# Recognition of a carrier domain-containing protein by a nanobody

The target is a carrier domain-containing protein from Eisenbergiella, possibly a single domain of it. The binder is a 122-residue nanobody.

Target sequence: MMEKNIEKKVFNIFNKFVSGDRLDLLWNKERDSCLTSEIWGFSALDMLVLYFEIEKEFNIKAESYMVLEYGFSTVNKILRILQGGEVKG

Starting nanobody: QVQLVESGGGSVQPGGSLRLSCVVSGYTSSIATMGWFRQVPGKGLEWVSGIIWSDGSAYYADSVKGRFTISQDNAKNTVYLQMNSLKPEDTAMYYCAAKQKGWVEEGRSDYWGKGTQVTVSS

Predicted structure:
Amino acid sequence: MMEKNIEKKVFNIFNKFVSGDRLDLLWNKERDSCLTSEIWGFSALDMLVLYFEIEKEFNIKAESYMVLEYGFSTVNKILRILQGGEVKG
Amino acid sequence: QVQLVESGGGSVQPGGSLRLSCVVSGYTSSIATMGWFRQVPGKGLEWVSGIIWSDGSAYYADSVKGRFTISQDNAKNTVYLQMNSLKPEDTAMYYCAAKQKGWVEEGRSDYWGKGTQVTVSS
């Protein structure tokens, strides 16, 4: 029921890091691809800022989970965390 | 193609203030994020602050929250780090970093300045 709103909010955050036409392509085909891979090309700076953007938007905190390495490594993992409220370790 | 030049470093007593500048030149229309990192000799690189170029959203490491403010002037292609209430542990070489927005193919799309020294001592 809330899943489309969460996905839209995350898409809007990603649009700050990836140009809109490229984001559409990646969103449709590469949501299971690692954000730091050459496909998405996120740097360490991007991943830190992305984490804080998600934390702010959704009022979450994942301090004990290695978010930068596992929980936030792909778009679909981020969406799963936000939609289910679960962190898979 | 993108170059970053930091300035504004120097020596200051504890409790003092400094403002660092990072002027971006070259292909600036594609920048997604910018930030500041610092390094103390004998230690690894520490993230200090980051900003999203498109909307100015700013974020900070816990060690500097409430004391440092990152901001941008898009007309001058410049990012600032206002550092207040400086402490001896803030002594470090400060580096500006930038990442281009979009899809990265081969090669680098992140850029670093040469750094500016900040020294906080009595």
């Amino acid at each position: 029921m809330m899943e489309k709103n969460i996905e839209k909010k995350v898409f809007n955050i990603f649009n700050k890091f990836v140009s809109g036409d490229r984001l559409d392509l990646l969103w449709n085909k590469e949501r299971d691809s690692c954000l730091t891979s050459e496909i998405w090309g996120f740097s360490a700076l991007d991943m830190l800022v992305l984490y804080f953007e998600i934390e702010k938007e959704f009022n979450i905190k994942a301090e004990s989970y290695m978010v930068l390495e596992y929980g936030f490594s792909t778009v679909n993992k981020i969406l799963r965390i936000l939609q289910g409220g679960e962190v898979k370790g | 193609q993108v170059q970053l030049v930091e300035s504004g470093g120097g020596s200051v007593q504890p409790g003092g203030s400094l403002r660092l500048s990072c002027v971006v030149s070259g292909y600036t229309s594609s920048i997604a994020t910018m930030g500041w990192f610092r390094q103390v000799p004998g230690k690894g690189l520490e993230w200090v602050s980051g900003i999203i170029w498109s909307d100015g959203s700013a974020y900070y490491a816990d060690s500097v929250k409430g004391r440092f403010t990152i901001s941008q002037d898009n007309a001058k292609n410049t990012v600032y780090l206002q550092m207040n209430s400086l402490k001896p542990e803030d002594t470090a070489m400060y580096y500006c970093a930038a990442k281009q927005k979009g899809w990265v193919e081969e090669g680098r799309s992140d850029y670093w300045g040469k750094g500016t020294q900040v020294t906080v001592s009595s």

The target site spans a helix and loop from N15 to R22, a loop from E38 to S43, and a helical face from A44 to K56, with Y65 also contributing. Numbering is sequential along each chain and follows no antibody scheme.

All structures and binding effects here are computed, not measured. Each variant alters the nanobody and is compared with the working design, the best one so far.

## 1. R108K and D110N

The first variant pairs R108K with D110N, and predicted binding improves. Both lie in CDR3. Position 108 has no stable target contact before or after, while N110 only grazes target S43. Removing a negative charge may suit this acidic part of the target, but the contacts offer little explanation and neither change is isolated. Both enter the working design.

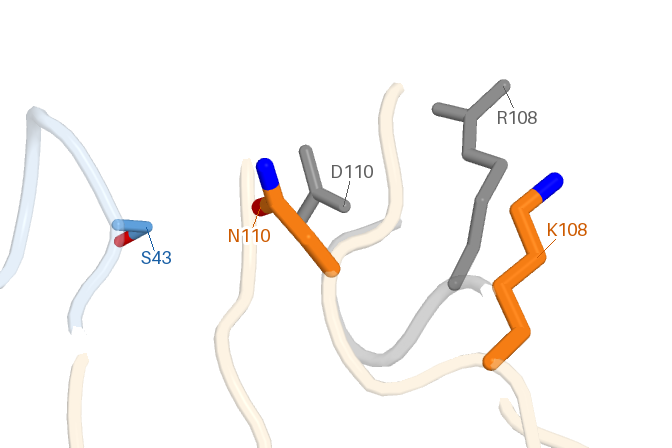
R108K and D110N near target S43, with old side chains gray, new ones orange and target residues blue, as in every close-up. These views use one predicted model apiece and draw its polar contacts as dashes; a bond that most other predictions lack is treated as absent in the text.

## 2. G50V

Relative to the working design, G50V greatly weakens the predicted association. G50, in CDR2, lies lightly against target L45 and V49, and with valine no reliable pose emerges. The absence of a side chain probably lets the target helix approach closely. Glycine stays.

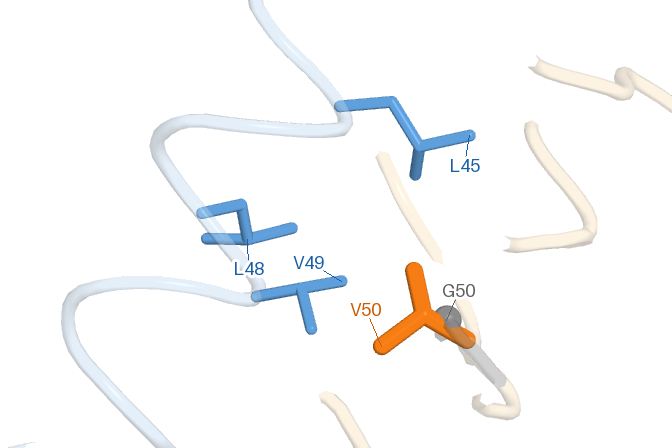
G50V with target L45, L48 and V49.

## 3. N110M

Modelling of N110M gives severely impaired binding. Where asparagine brushes target S43, methionine rests against both S43 and L45. The added contact brings no benefit, perhaps because a long side chain crowds the start of the helix. The change is dropped.

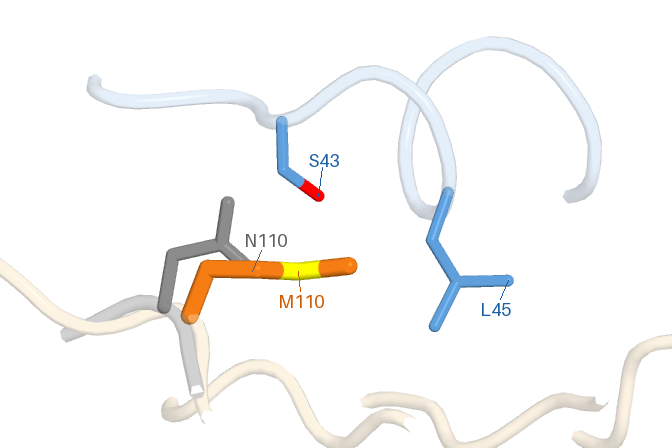
N110M with target S43 and L45.

## 4. K99S

The key point about K99S is that it strengthens the predicted interaction. In CDR3, K99 forms a salt bridge with target D46, touches S43 and hydrogen-bonds to the G41 backbone. Serine keeps only a hydrogen bond to D46.

Elsewhere, binder G102 and W103 gain backbone hydrogen bonds to target S19 and R22, and binder V104 meets target D21. In the resulting structure, binder K108 supplies the salt bridge to D46. The smaller residue seems to let the loop settle differently, and K99S is carried forward.

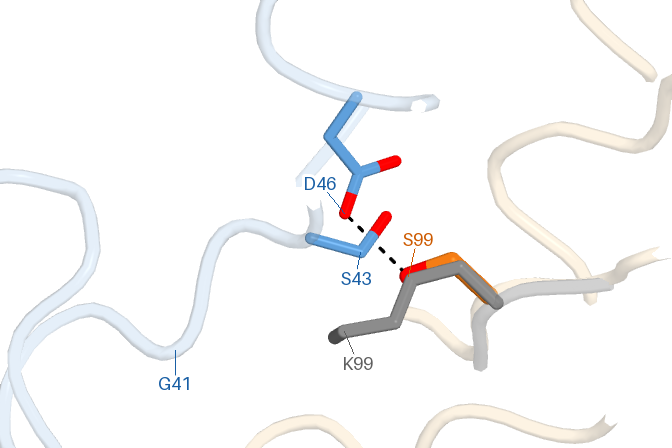
K99S with target G41, S43 and D46.

## 5. N110D

The change here is N110D, and predicted binding holds about level. Both residues sit against target S43, and binder D55 gains contact with target K16. In this background, size apparently matters more at 110 than the difference between amide and acid. N110 remains.

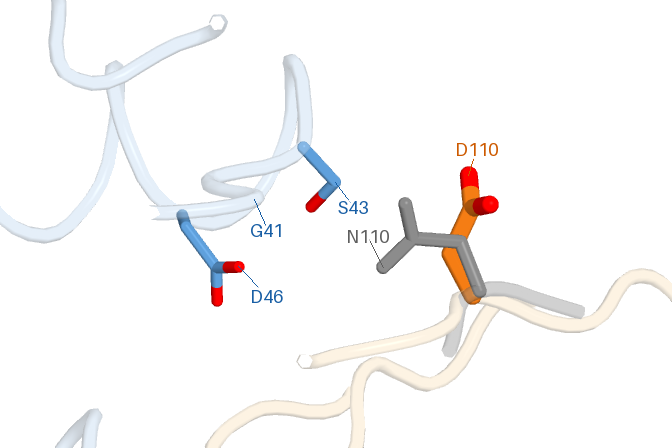
N110D with target G41, S43 and D46.

## 6. K108D

Against the working design, K108D weakens the computed association. Besides pairing with target D46, K108 lies along G41 and F42 and hydrogen-bonds to the F17 backbone. Aspartate makes no lasting contact. The bonds from binder S99, G102 and W103 to target D46, S19 and R22 also disappear, although others form. A short acid is probably a poor replacement for a long cation that reaches D46, so lysine stays.

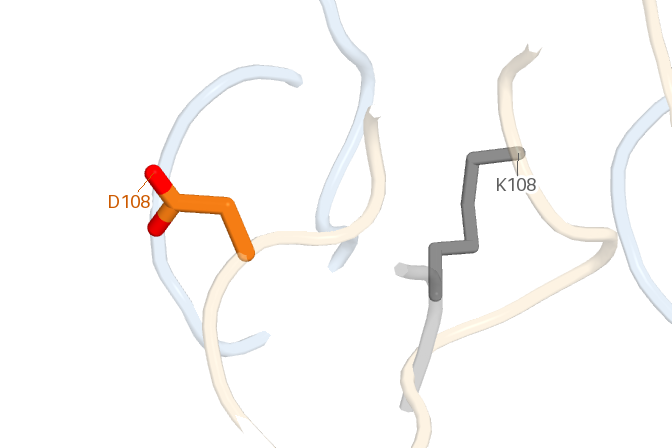
K108D, with the old binder laid onto the new pose and no target residue near enough to draw.

## 7. G50L and G107R

For G50L with G107R, the prediction is greatly impaired binding. The glycines lightly touch the target, G50 at L45 and V49 and G107, in CDR3, at R22. The variant has no dependable pose. Crowding at 50 is the likelier cause, given the valine result, but the changes are not separated. Neither is kept.

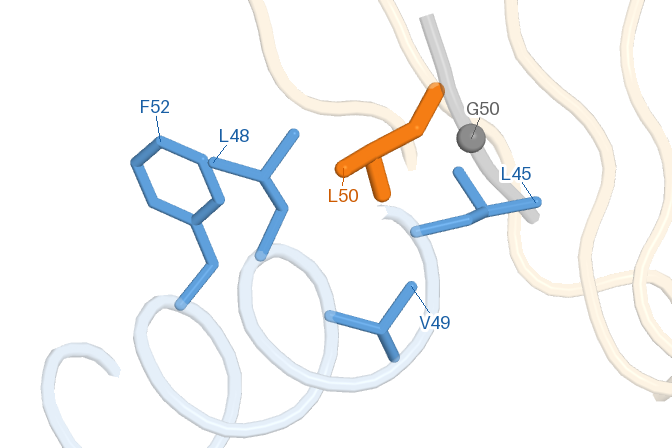
G50L with target L45, L48, V49 and F52.

## 8. W103G and G107R

Together, W103G and G107R strengthen the predicted interaction. Tryptophan lies against target S19 and makes a backbone hydrogen bond to R22, whereas glycine only skims both. R107 forms a salt bridge with target E38 and rests against R22 despite their like charges. Binder K101 gains a backbone bond with target S19, and framework F37 reaches target A44, while binder V104 loses a backbone bond to R22.

The new ion pair and a less bulky loop may both help, though their shares are unknown. Both changes join the working design.

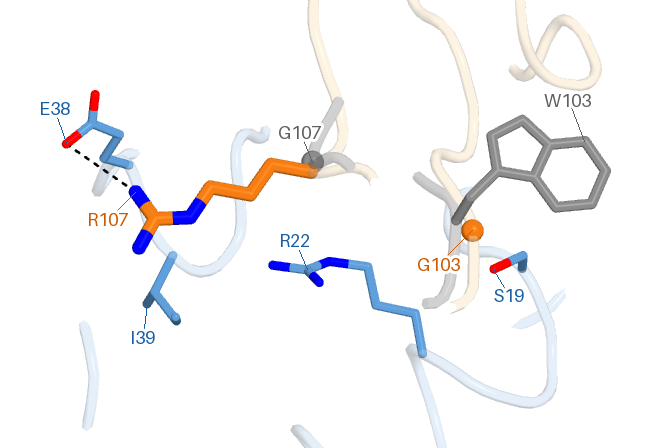
W103G and G107R with target S19, R22, E38 and I39.

## 9. R107K

With R107K, computed binding holds roughly steady. Lysine preserves the salt bridge to target E38 and the contact with R22, suggesting that either long cation serves. Arginine is retained.

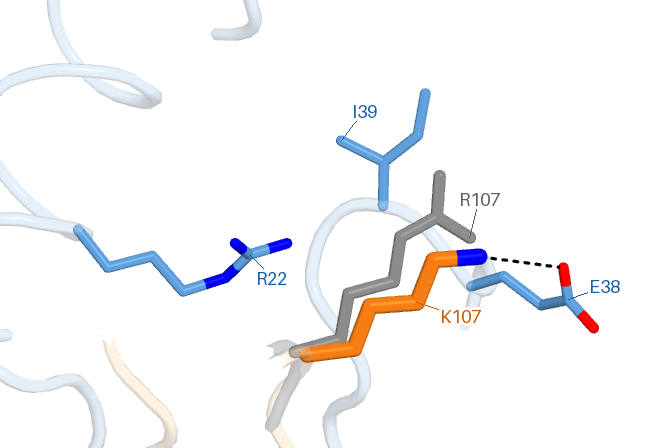
R107K with target R22, E38 and I39.

## 10. I52Y and N110K

Compared with the working design, I52Y with N110K sharply weakens the predicted association. I52, in CDR2, nestles among target K16, V49 and E53, and N110 adjoins target S43. No credible pose is found after the changes. Either larger side chain could crowd the interface, as methionine seemed to at 110. Both are discarded.

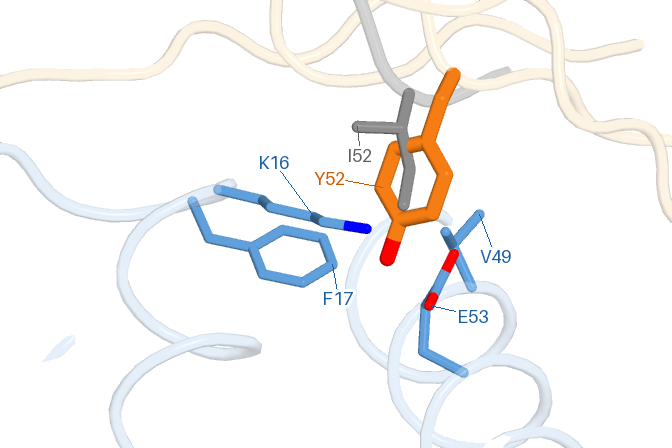
I52Y with target K16, F17, V49 and E53.

## 11. K108R

The calculation for K108R shows essentially unaltered binding. Arginine keeps the salt bridge to target D46 and the bond to the F17 backbone, adds a bond to the G41 backbone, and exchanges contact with W40 for V18. Binder T33 and F37 lose touch with target V49 and A44. Reach and positive charge appear to be what matter, and K108 stays.

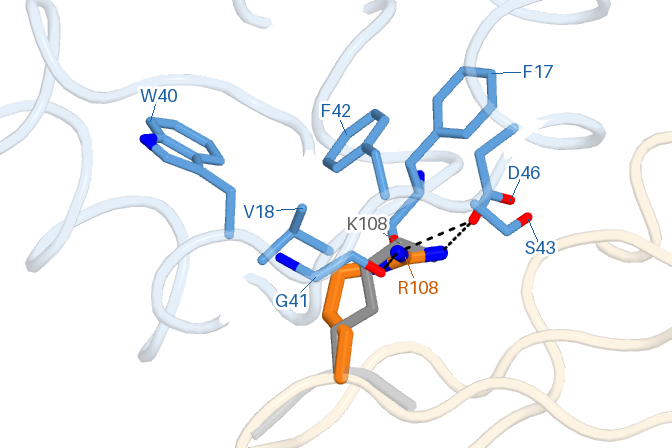
K108R with target F17, V18, W40, G41, F42, S43 and D46.

## 12. G35F and G102T

G35F and G102T together weaken the predicted interaction severely. In CDR1, G35 scarcely meets target L45, while phenylalanine presses on L45 and V49. T102 still bonds to target S19 and adds contacts with F17, V18 and W40. However, binder A32 and T33 lose target F17, and T33 also loses L45. The added bulk may displace CDR1, though neither change is tested alone. Both glycines remain.

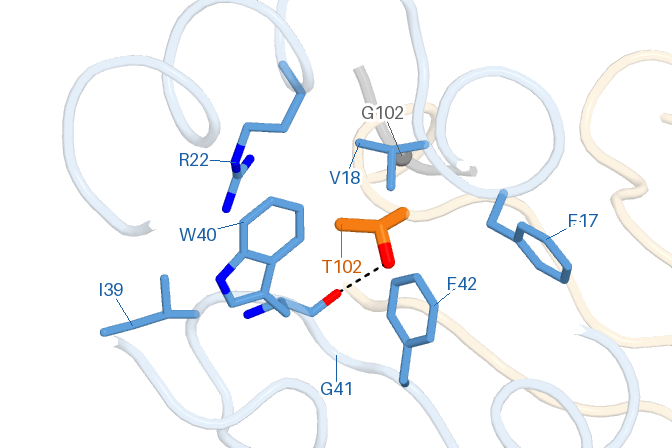
G102T with target F17, V18, R22, I39, W40, G41 and F42.

## 13. K101A

The change considered is K101A, and predicted binding is about the same. In CDR3, K101 runs along target K16 to S19 and hydrogen-bonds to the N15 backbone. Alanine keeps only the V18 and S19 contacts, including the backbone bond with S19. The lysine side chain therefore seems to contribute little, but the working design keeps it.

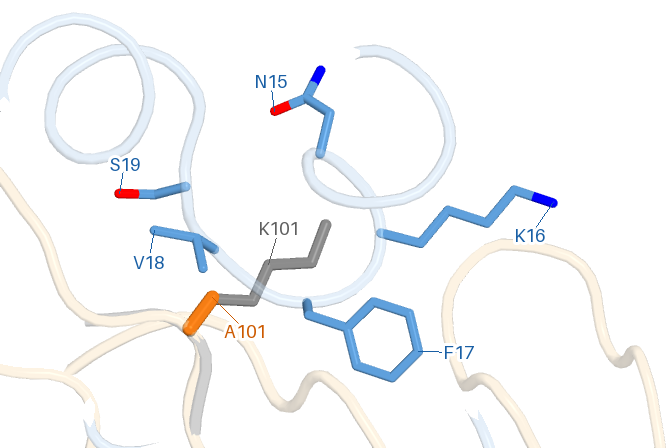
K101A with target N15, K16, F17, V18 and S19.

## 14. A97V and S99Y

Relative to the working design, A97V with S99Y greatly weakens the modelled association. Position 97, at the base of CDR3, grazes target L45 with either residue. Tyrosine at 99 trades the hydrogen bond to target D46 for contact with S43 and L45, and binder K101 loses its hold on target S19. This fits a preference for a small residue at 99, although valine may share the blame. Neither is adopted.

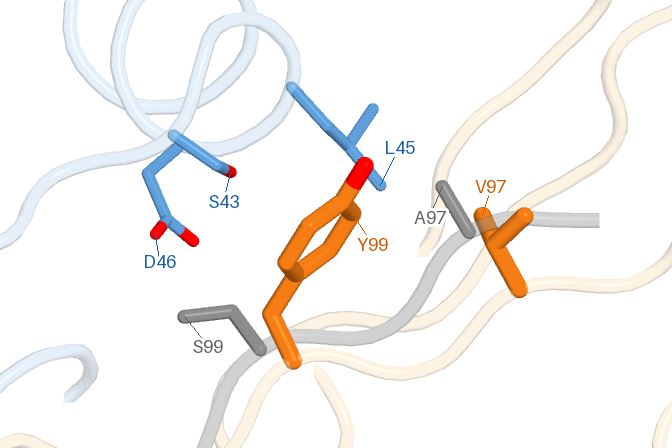
S99Y and A97V with target S43, L45 and D46.

## 15. A32S and R107G

Modelling of A32S with R107G gives impaired binding. In CDR1, serine keeps alanine's contact with target F17 and adds a hydrogen bond to D46, while binder S99 switches its bond from target D46 to S43. Glycine at 107 gives up the salt bridge to target E38, and binder K101 loses its backbone bond with S19. The missing ion pair is a plausible cause, but serine's effect is not isolated. The pair is set aside.

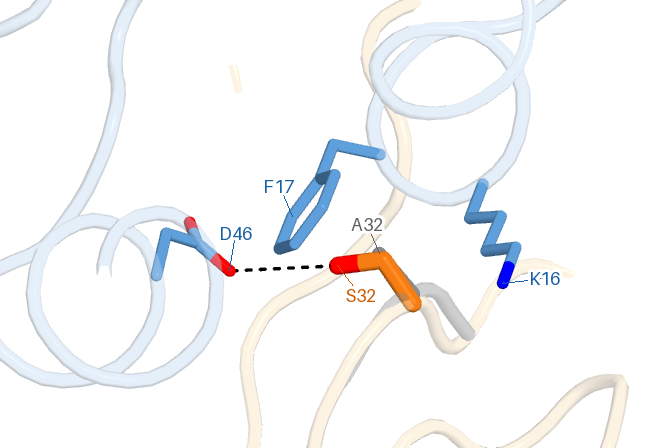
A32S with target K16, F17 and D46.

## 16. G50I and S57G

The effect of G50I with S57G is a far weaker predicted interaction. Isoleucine contacts target L45, L48, V49 and F52, while glycine at 57, also in CDR2, loses serine's faint contact with target E53 and K56. Binder Y59 loses target V49 and its bond to K56. As with valine and leucine, bulk at 50 probably holds the helix away, though S57G may contribute. Neither change is kept.

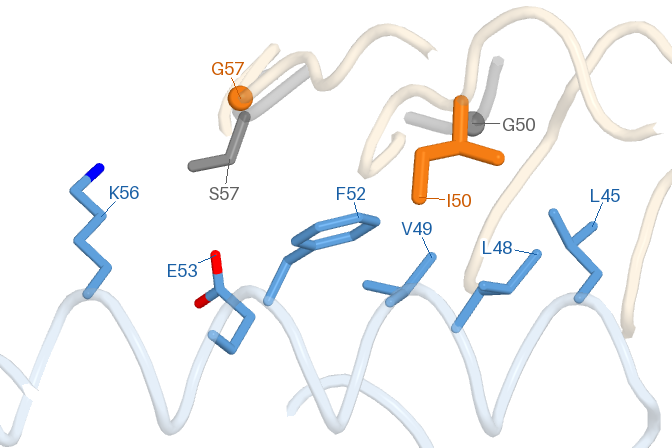
G50I and S57G with target L45, L48, V49, F52, E53 and K56.

## 17. Y59F

For Y59F, predicted binding holds near its previous level. This CDR2 ring still lies against target V49, F52 and E53, but without the hydroxyl it loses hydrogen bonds to E53 and K56. Those bonds appear dispensable when the ring remains. Tyrosine stays.

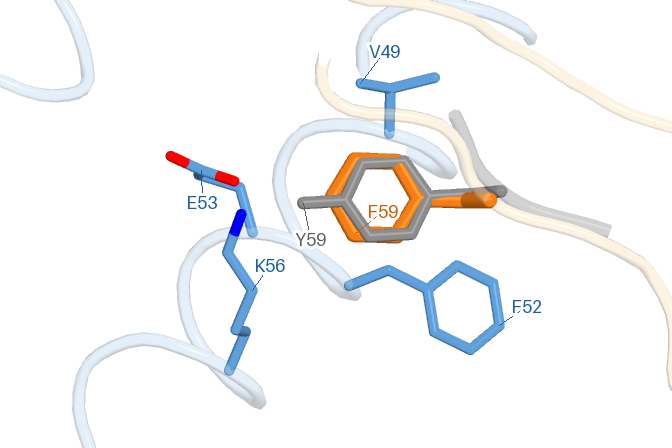
Y59F with target V49, F52, E53 and K56.

## The resulting design

The best design is variant 8, which carries K99S, W103G, G107R, R108K and D110N, all in CDR3. Its predicted binding is far better than that of the start, and its interface is modelled with confidence.

Final nanobody: QVQLVESGGGSVQPGGSLRLSCVVSGYTSSIATMGWFRQVPGKGLEWVSGIIWSDGSAYYADSVKGRFTISQDNAKNTVYLQMNSLKPEDTAMYYCAASQKGGVEERKSNYWGKGTQVTVSS

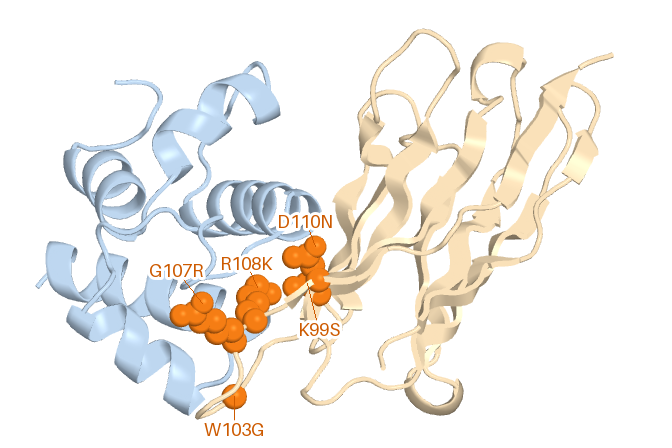
The final complex, with the target pale blue, the binder pale orange and side chains that differ from the start as orange spheres.

## What the target asks of a binder

The predictions favor a close hydrophobic fit around target F17, L45, L48, V49 and F52, supplied by binder A32, T33, F37, W47, I52 and an aromatic ring at 59. Target D46 takes hydrogen bonds from binder T33 and a small polar residue at 99, plus a salt bridge from lysine or arginine at 108. Either cation at 107 pairs with target E38. Binder 101 and 102 hold target S19 through their backbones, and glycine at 103 is favored in combination with R107.

The predictions disfavor an acid at 108 and bulk near target S43 and L45. They favor glycine at 50 and asparagine or aspartate at 110. Larger residues at 35, 52, 97 and 102, and tyrosine at 99, are also suspect, though each is seen only in a pair. On this surface, added contacts often accompany weaker predicted binding, probably because they disturb the existing fit.